The starting design was a 64-residue minibinder, modelled against hemagglutinin/amebocyte aggregation factor-like isoform X1 from Scyliorhinus torazame.

Target sequence: MPGVRVVGLFLCVLLARQGAPFDDPEKRWLIEDSIGMSYVCPRGGSISVIVSQLSNITRDRVWDFACKASFRGIINCSWSDYVNNYDEGVHFSCPSESLISGVQNMRSLTHKQRKWKFQCCGRFSVCFANCVWTQYVNRADEYFSWLVPGDFYLVGIGSSNGEVSALHQWQYRYCVMFPTVMPVI

Starting binder sequence: MREIFDLLEEYFRDDPEARAQLAEIRRRADEEAERSGDDGAEQEAEIRTSRGITLKFRLRRERR

All structures and binding outcomes here are computed, and none has been checked by experiment.

The binder's second strand ran along target residues 32–39, held by backbone hydrogen bonds. At one end, binder Ile53 rested against target Tyr39 and Phe65, while binder Arg51 formed a salt bridge with target Asp64. At the other, both binder helices and nearby strand residues gathered around target Trp29. Each variant was compared with the parent sequence, meaning the best design up to that point.

Looked at binder Glu3→Gln first. Predicted call: essentially no effect on binding. Glu3 had lain against target Arg28 and hydrogen-bonded to the backbone of target Trp29. Glutamine keeps the shape and can still hydrogen-bond, so the charge may be dispensable, although the variant could not be placed reliably. The parent sequence stayed.

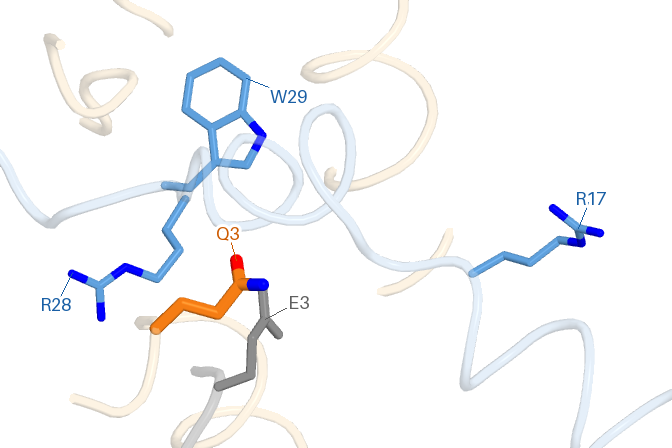
Binder Glu3→Gln near target Arg28 and Trp29, with the old side chain gray, the new one orange and target residues blue. These views use one predicted model apiece and draw its polar contacts as dashes; the discussion ignores those that don't recur across predictions.

With Glu44→Leu and Thr49→Tyr in the binder's first strand, recognition of the target was expected to deteriorate. Glu44 had touched target Ile35, while Thr49 had no consistent partner. Leucine might seem a natural neighbor for isoleucine, but no dependable pose emerged, and the contacts did not explain the decline. Neither mutation was kept.

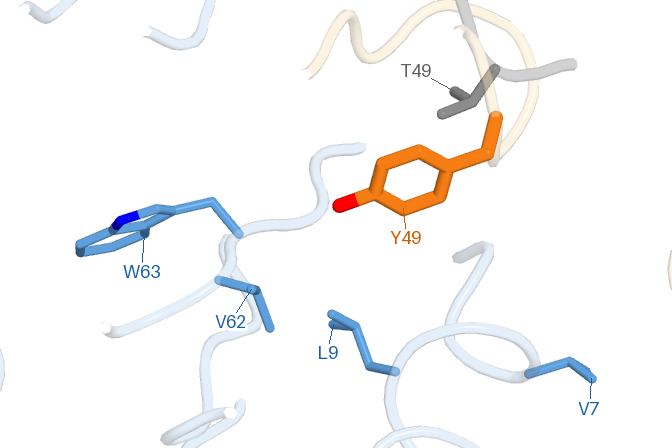
Binder Thr49→Tyr with target Val7, Leu9, Val62 and Trp63.

Our calculations indicated that Glu44→Ser, Gly52→His and Arg61→Gln together disfavored complex formation. In the parent sequence, Glu44 met target Ile35, Gly52 grazed target Ser38 and Tyr39, and Arg61 lay along target Lys27 and Trp29. Shorter side chains may have surrendered packing, or histidine may have strained a backbone suited to glycine. The variant's placement was uncertain, and it was set aside.

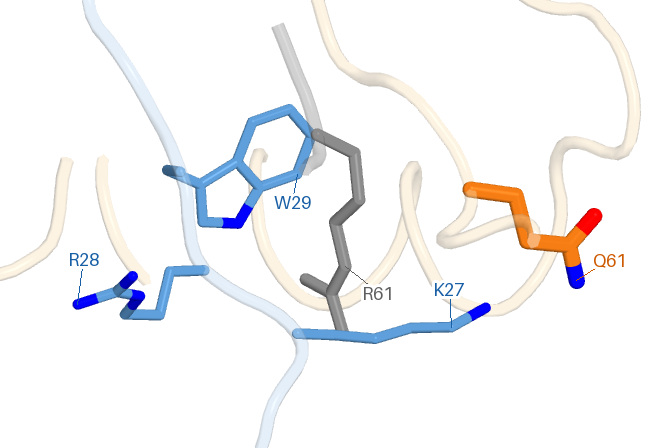
Binder Arg61→Gln, overlaid on the parent pose, beside target Lys27, Arg28 and Trp29.

Next came Ile4→Val in the first helix. Predicted call: binding about the same. Ile4 had packed against target Trp29, Leu30 and Ile31 and shared a backbone hydrogen bond with Trp29. Valine is a carbon smaller but still branched and hydrophobic, so it could plausibly serve, though no trustworthy pose confirmed this. Ile4 was retained.

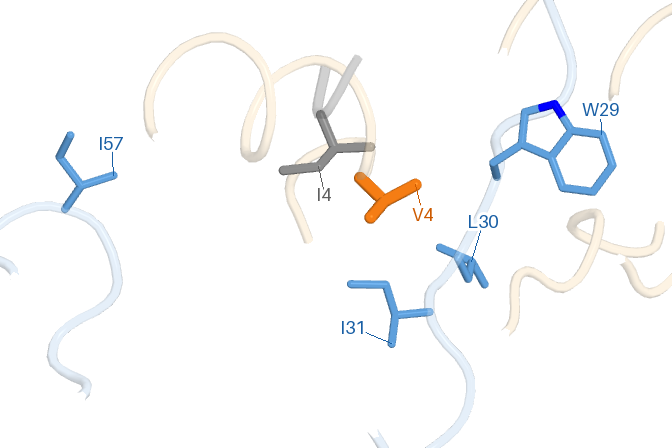
Binder Ile4→Val among target Trp29, Leu30, Ile31 and Ile57.

Under Arg61→Lys, Glu62→His and Arg64→Tyr, at the binder's C-terminal end, recognition was predicted to continue much as before. The pose shifted. Lys61 still packed on target Trp29, with Arg28 replacing Lys27 as its other neighbor. His62 kept the backbone bond to target Arg28 and gave up the salt bridge, instead hydrogen-bonding to target Glu32. Tyr64 lay against target Glu26 and Arg28 and made a backbone bond with Glu26, where the arginine had merely brushed target Asp24. Gains and losses apparently balanced, and the parent sequence stood.

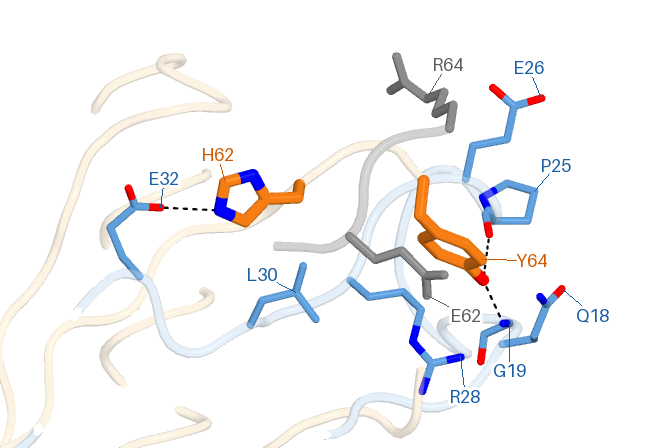
Binder Glu62→His and Arg64→Tyr near target Glu26, Arg28, Leu30 and Glu32.

The calculations indicated that Arg51→Ser disfavored the complex. This loop arginine had both packed against target Asp64 and paired with its charge. Serine has neither the reach nor the charge to do so, a likely reason for the decline, although the model gave no firm pose. Arg51 stayed.

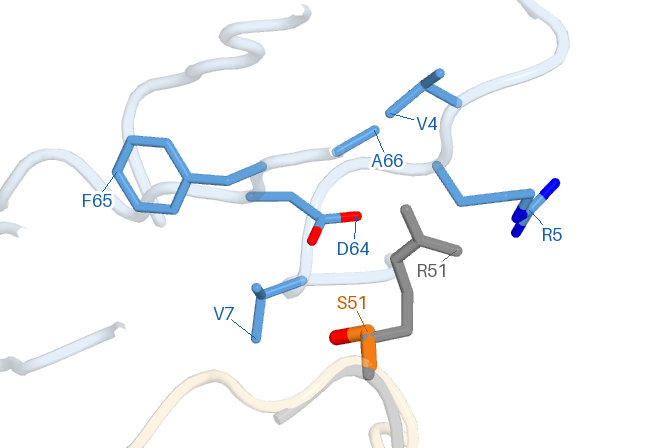
Binder Arg51→Ser, overlaid on the parent pose, near target Asp64, Phe65 and Ala66.

Looked at Ile53→Asp in the second strand. Predicted call: reduced binding. Isoleucine had rested on the rings of target Tyr39 and Phe65. Aspartate offers little hydrophobic surface and is costly to shield from water, so it probably suited this patch poorly. The variant found no settled position and was dropped.

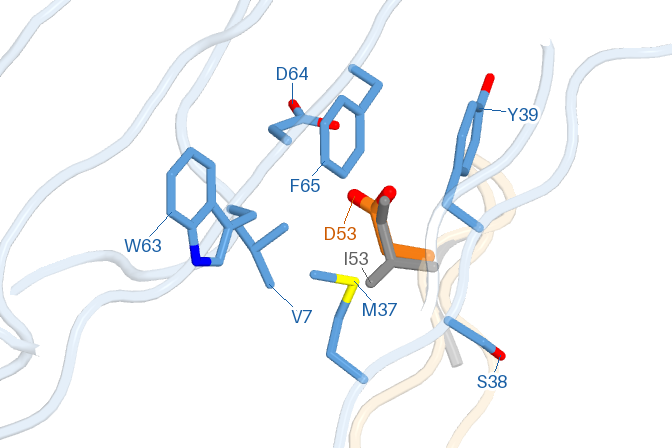
Binder Ile53→Asp, overlaid on the parent pose, with target Met37, Tyr39, Asp64 and Phe65.

When Ile53→Asp was combined with Arg13→Ala and Leu55→Tyr, recognition was again expected to deteriorate. Arg13 had no regular target contact, and Leu55 had packed on target Met37. Since Asp53 was unfavorable alone, this result said little about the other mutations, especially without a reliable pose. None was carried forward.

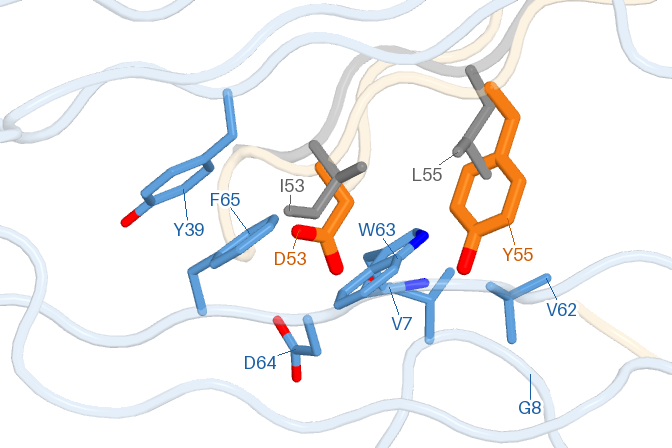
Binder Ile53→Asp and Leu55→Tyr, overlaid on the parent pose, near target Tyr39, Trp63, Asp64 and Phe65.

Our calculations indicated that Ile53→Ser, Phe57→Ile and Arg61→Leu disfavored complex formation. The mutations altered the side chain resting on target Tyr39 and Phe65, a ring lightly touching target Ile31, Asp33 and Ile35, and the arginine beside target Lys27 and Trp29. Lost hydrophobic packing at position 53 was a plausible cause, but the new arrangement was unresolved and the effects could not be separated. The parent sequence remained.

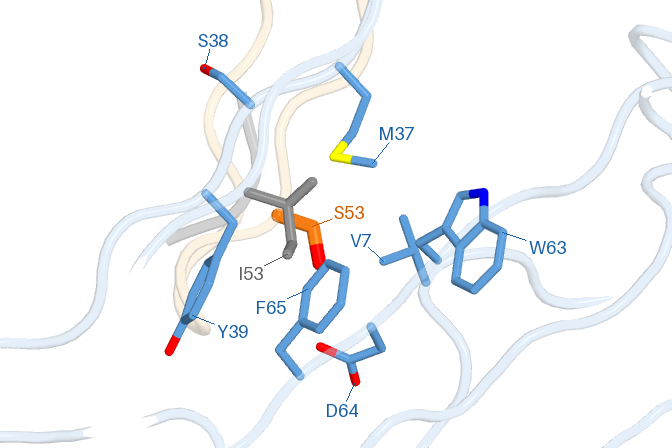
Binder Ile53→Ser, overlaid on the parent pose, facing target Met37, Tyr39 and Phe65.

Turned to Tyr11→Arg, Asp30→Ile and Lys56→Trp. Predicted call: greatly enhanced binding. Lys56 had engaged target Ile35 and Gly36 through its backbone. Trp56 kept the Gly36 bond and spread across target Gly36, Met37, Ser38, Gln104 and Met106; a glycine leaves room for a broad ring to lie close to a strand. In the second helix, Ile30 traded aspartate's hydrogen bond to target Trp29 for packing on Pro21, Asp23 and Trp29. Arg11 only skimmed target Ile57, which the tyrosine had packed against, and Val62.

The pose also shifted, pairing binder Arg26 with target Asp23 and drawing binder Ala33 off Trp29. Added nonpolar packing probably helped, though no single mutation could be credited. This variant became the parent sequence.

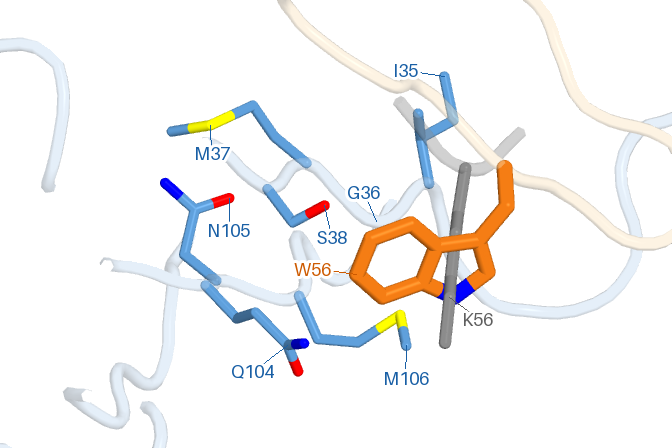
Binder Lys56→Trp with target Gly36, Met37, Ser38, Gln104 and Met106.

With Gln43→Lys added, recognition was predicted to improve. Gln43, in the first strand, had only just reached target Trp29 in the shifted pose, whereas Lys43 packed against it. Lysine's long carbon chain and positive tip both suit an aromatic face, which may explain the gain. Binder Ala33 also returned to Trp29, and binder Glu62 to target Arg28. The mutation was carried forward.

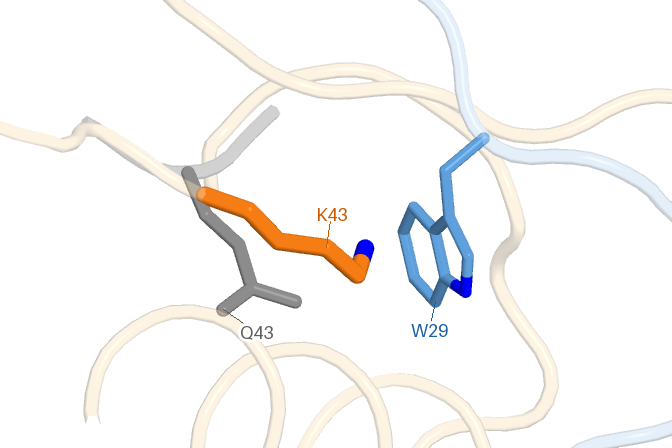
Binder Gln43→Lys beside target Trp29.

The calculations indicated that Ile53→Ser, this time alone, strongly disfavored the complex. In the current parent sequence, Ile53 packed against target Met37, Tyr39 and Phe65. The variant had no convincing pose. Because uncharged serine was unfavorable as well as aspartate, the shared problem was probably loss of hydrophobic bulk. Ile53 was kept.

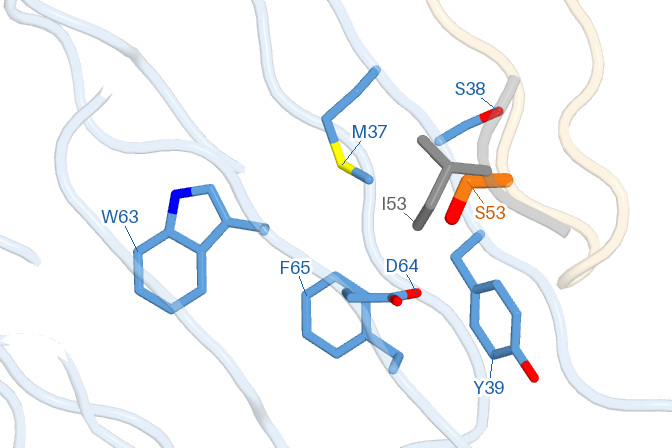
Binder Ile53→Ser with target Met37, Tyr39, Asp64 and Phe65.

Looked at Leu7→Tyr with Phe57→Tyr. Predicted call: enhanced binding. Leu7, in the first helix, had packed on target Ile57. Tyr7 kept that contact, extended to target Ile31, Asp33 and Thr58, and hydrogen-bonded to Asp33. At binder position 57, the ring's partners changed from target Ile31 and Ile35 to Asp33 and Ser34. Binder Arg11 now formed a salt bridge with Asp33 too, while binder Ile4 lost its packing on target Leu30 and Ile31. Tyrosine's ring and hydroxyl seemed suited to this partly greasy, partly polar surface, though the mutations were not tested separately. Both joined the parent sequence.

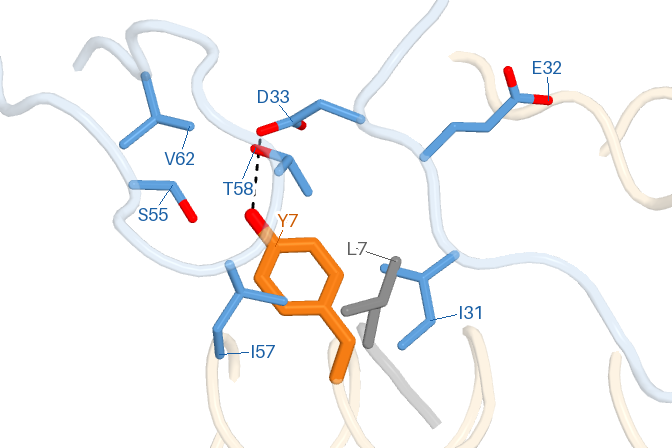
Binder Leu7→Tyr near target Ile31, Asp33, Ile57 and Thr58.

With Phe5→Tyr, Asp38→Ala and Arg51→Phe, recognition was expected to deteriorate sharply. Binder Phe5 had packed on target Trp29, and binder Asp38 had scarcely touched target Lys27. Arg51 had held target Asp64 and hydrogen-bonded to the backbone of target Phe65, polar interactions that a phenyl ring cannot make. That reading agreed with the serine result, but the pose was indeterminate and the other mutations may have contributed. The variant was not kept.

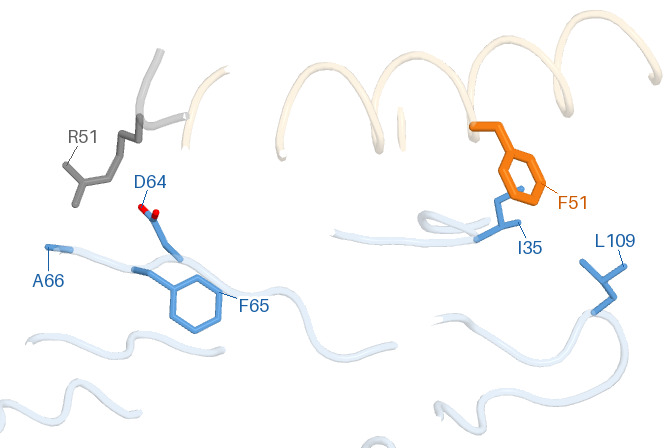
Binder Arg51→Phe, overlaid on the parent pose, near target Asp64, Phe65 and Ala66.

Our calculations indicated that Met1→Leu, Glu3→Ala and Glu44→Ala strongly disfavored complex formation. Met1 had made only glancing contact with target Ile31 and Ile57. Glu3 had packed on target Arg28 and Trp29 and hydrogen-bonded to the Trp29 backbone, while Glu44 lay on target Ile35. Unlike the glutamine tolerated earlier at position 3, alanine has neither length nor a polar tip. With no reliable pose, however, the cause remained open. The parent sequence was unchanged.

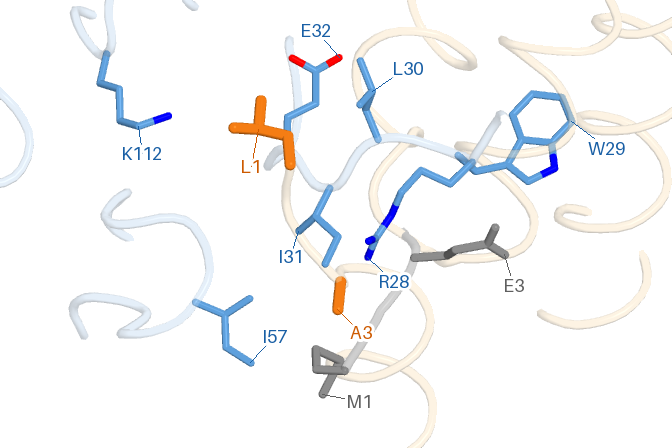
Binder Glu3→Ala and Met1→Leu, overlaid on the parent pose, near target Arg28, Trp29, Ile31 and Ile57.

The best design overall carried Leu7→Tyr, Tyr11→Arg, Asp30→Ile, Gln43→Lys, Lys56→Trp and Phe57→Tyr. Its interface was modelled with confidence, and it was predicted to bind far better than the start.

Final binder sequence: MREIFDYLEERFRDDPEARAQLAEIRRRAIEEAERSGDDGAEKEAEIRTSRGITLWYRLRRERR

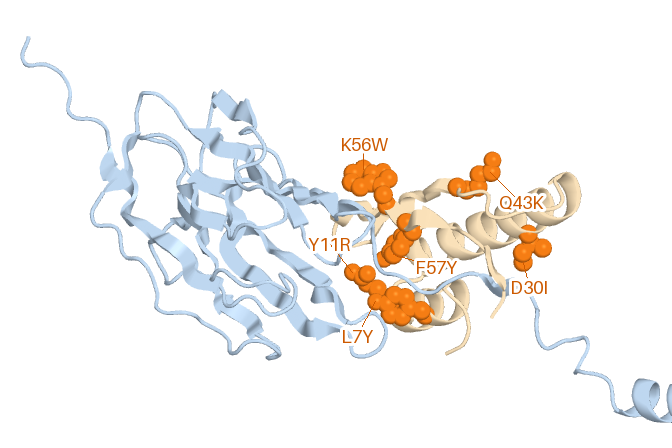
The final complex, with the target pale blue, the binder pale orange and side chains that differ from the start as orange spheres.

For this target, the predictions favored a binder strand paired with target Ile35, Gly36 and Ser38, and close packing around target Trp29 from binder Glu3, Phe5, Ala29, Ala33, Leu59 and Arg61. Lysine at binder position 43 was also favored, though it and Ile30 were not among the final model's clear contacts. The most direct evidence supported a hydrophobic side chain at position 53, against target Met37 and Tyr39, and a long positive one at 51, beside target Asp64.

Within combined mutations, the predictions favored tryptophan at binder position 56 over target Gly36, and tyrosines at 7 and 57 with arginine at 11 around target Asp33. They argued against small polar or acidic residues at 53 and against giving up Arg51. Replacing Glu44 also called for caution, since every variant that did so was predicted to bind worse, although it was never changed alone.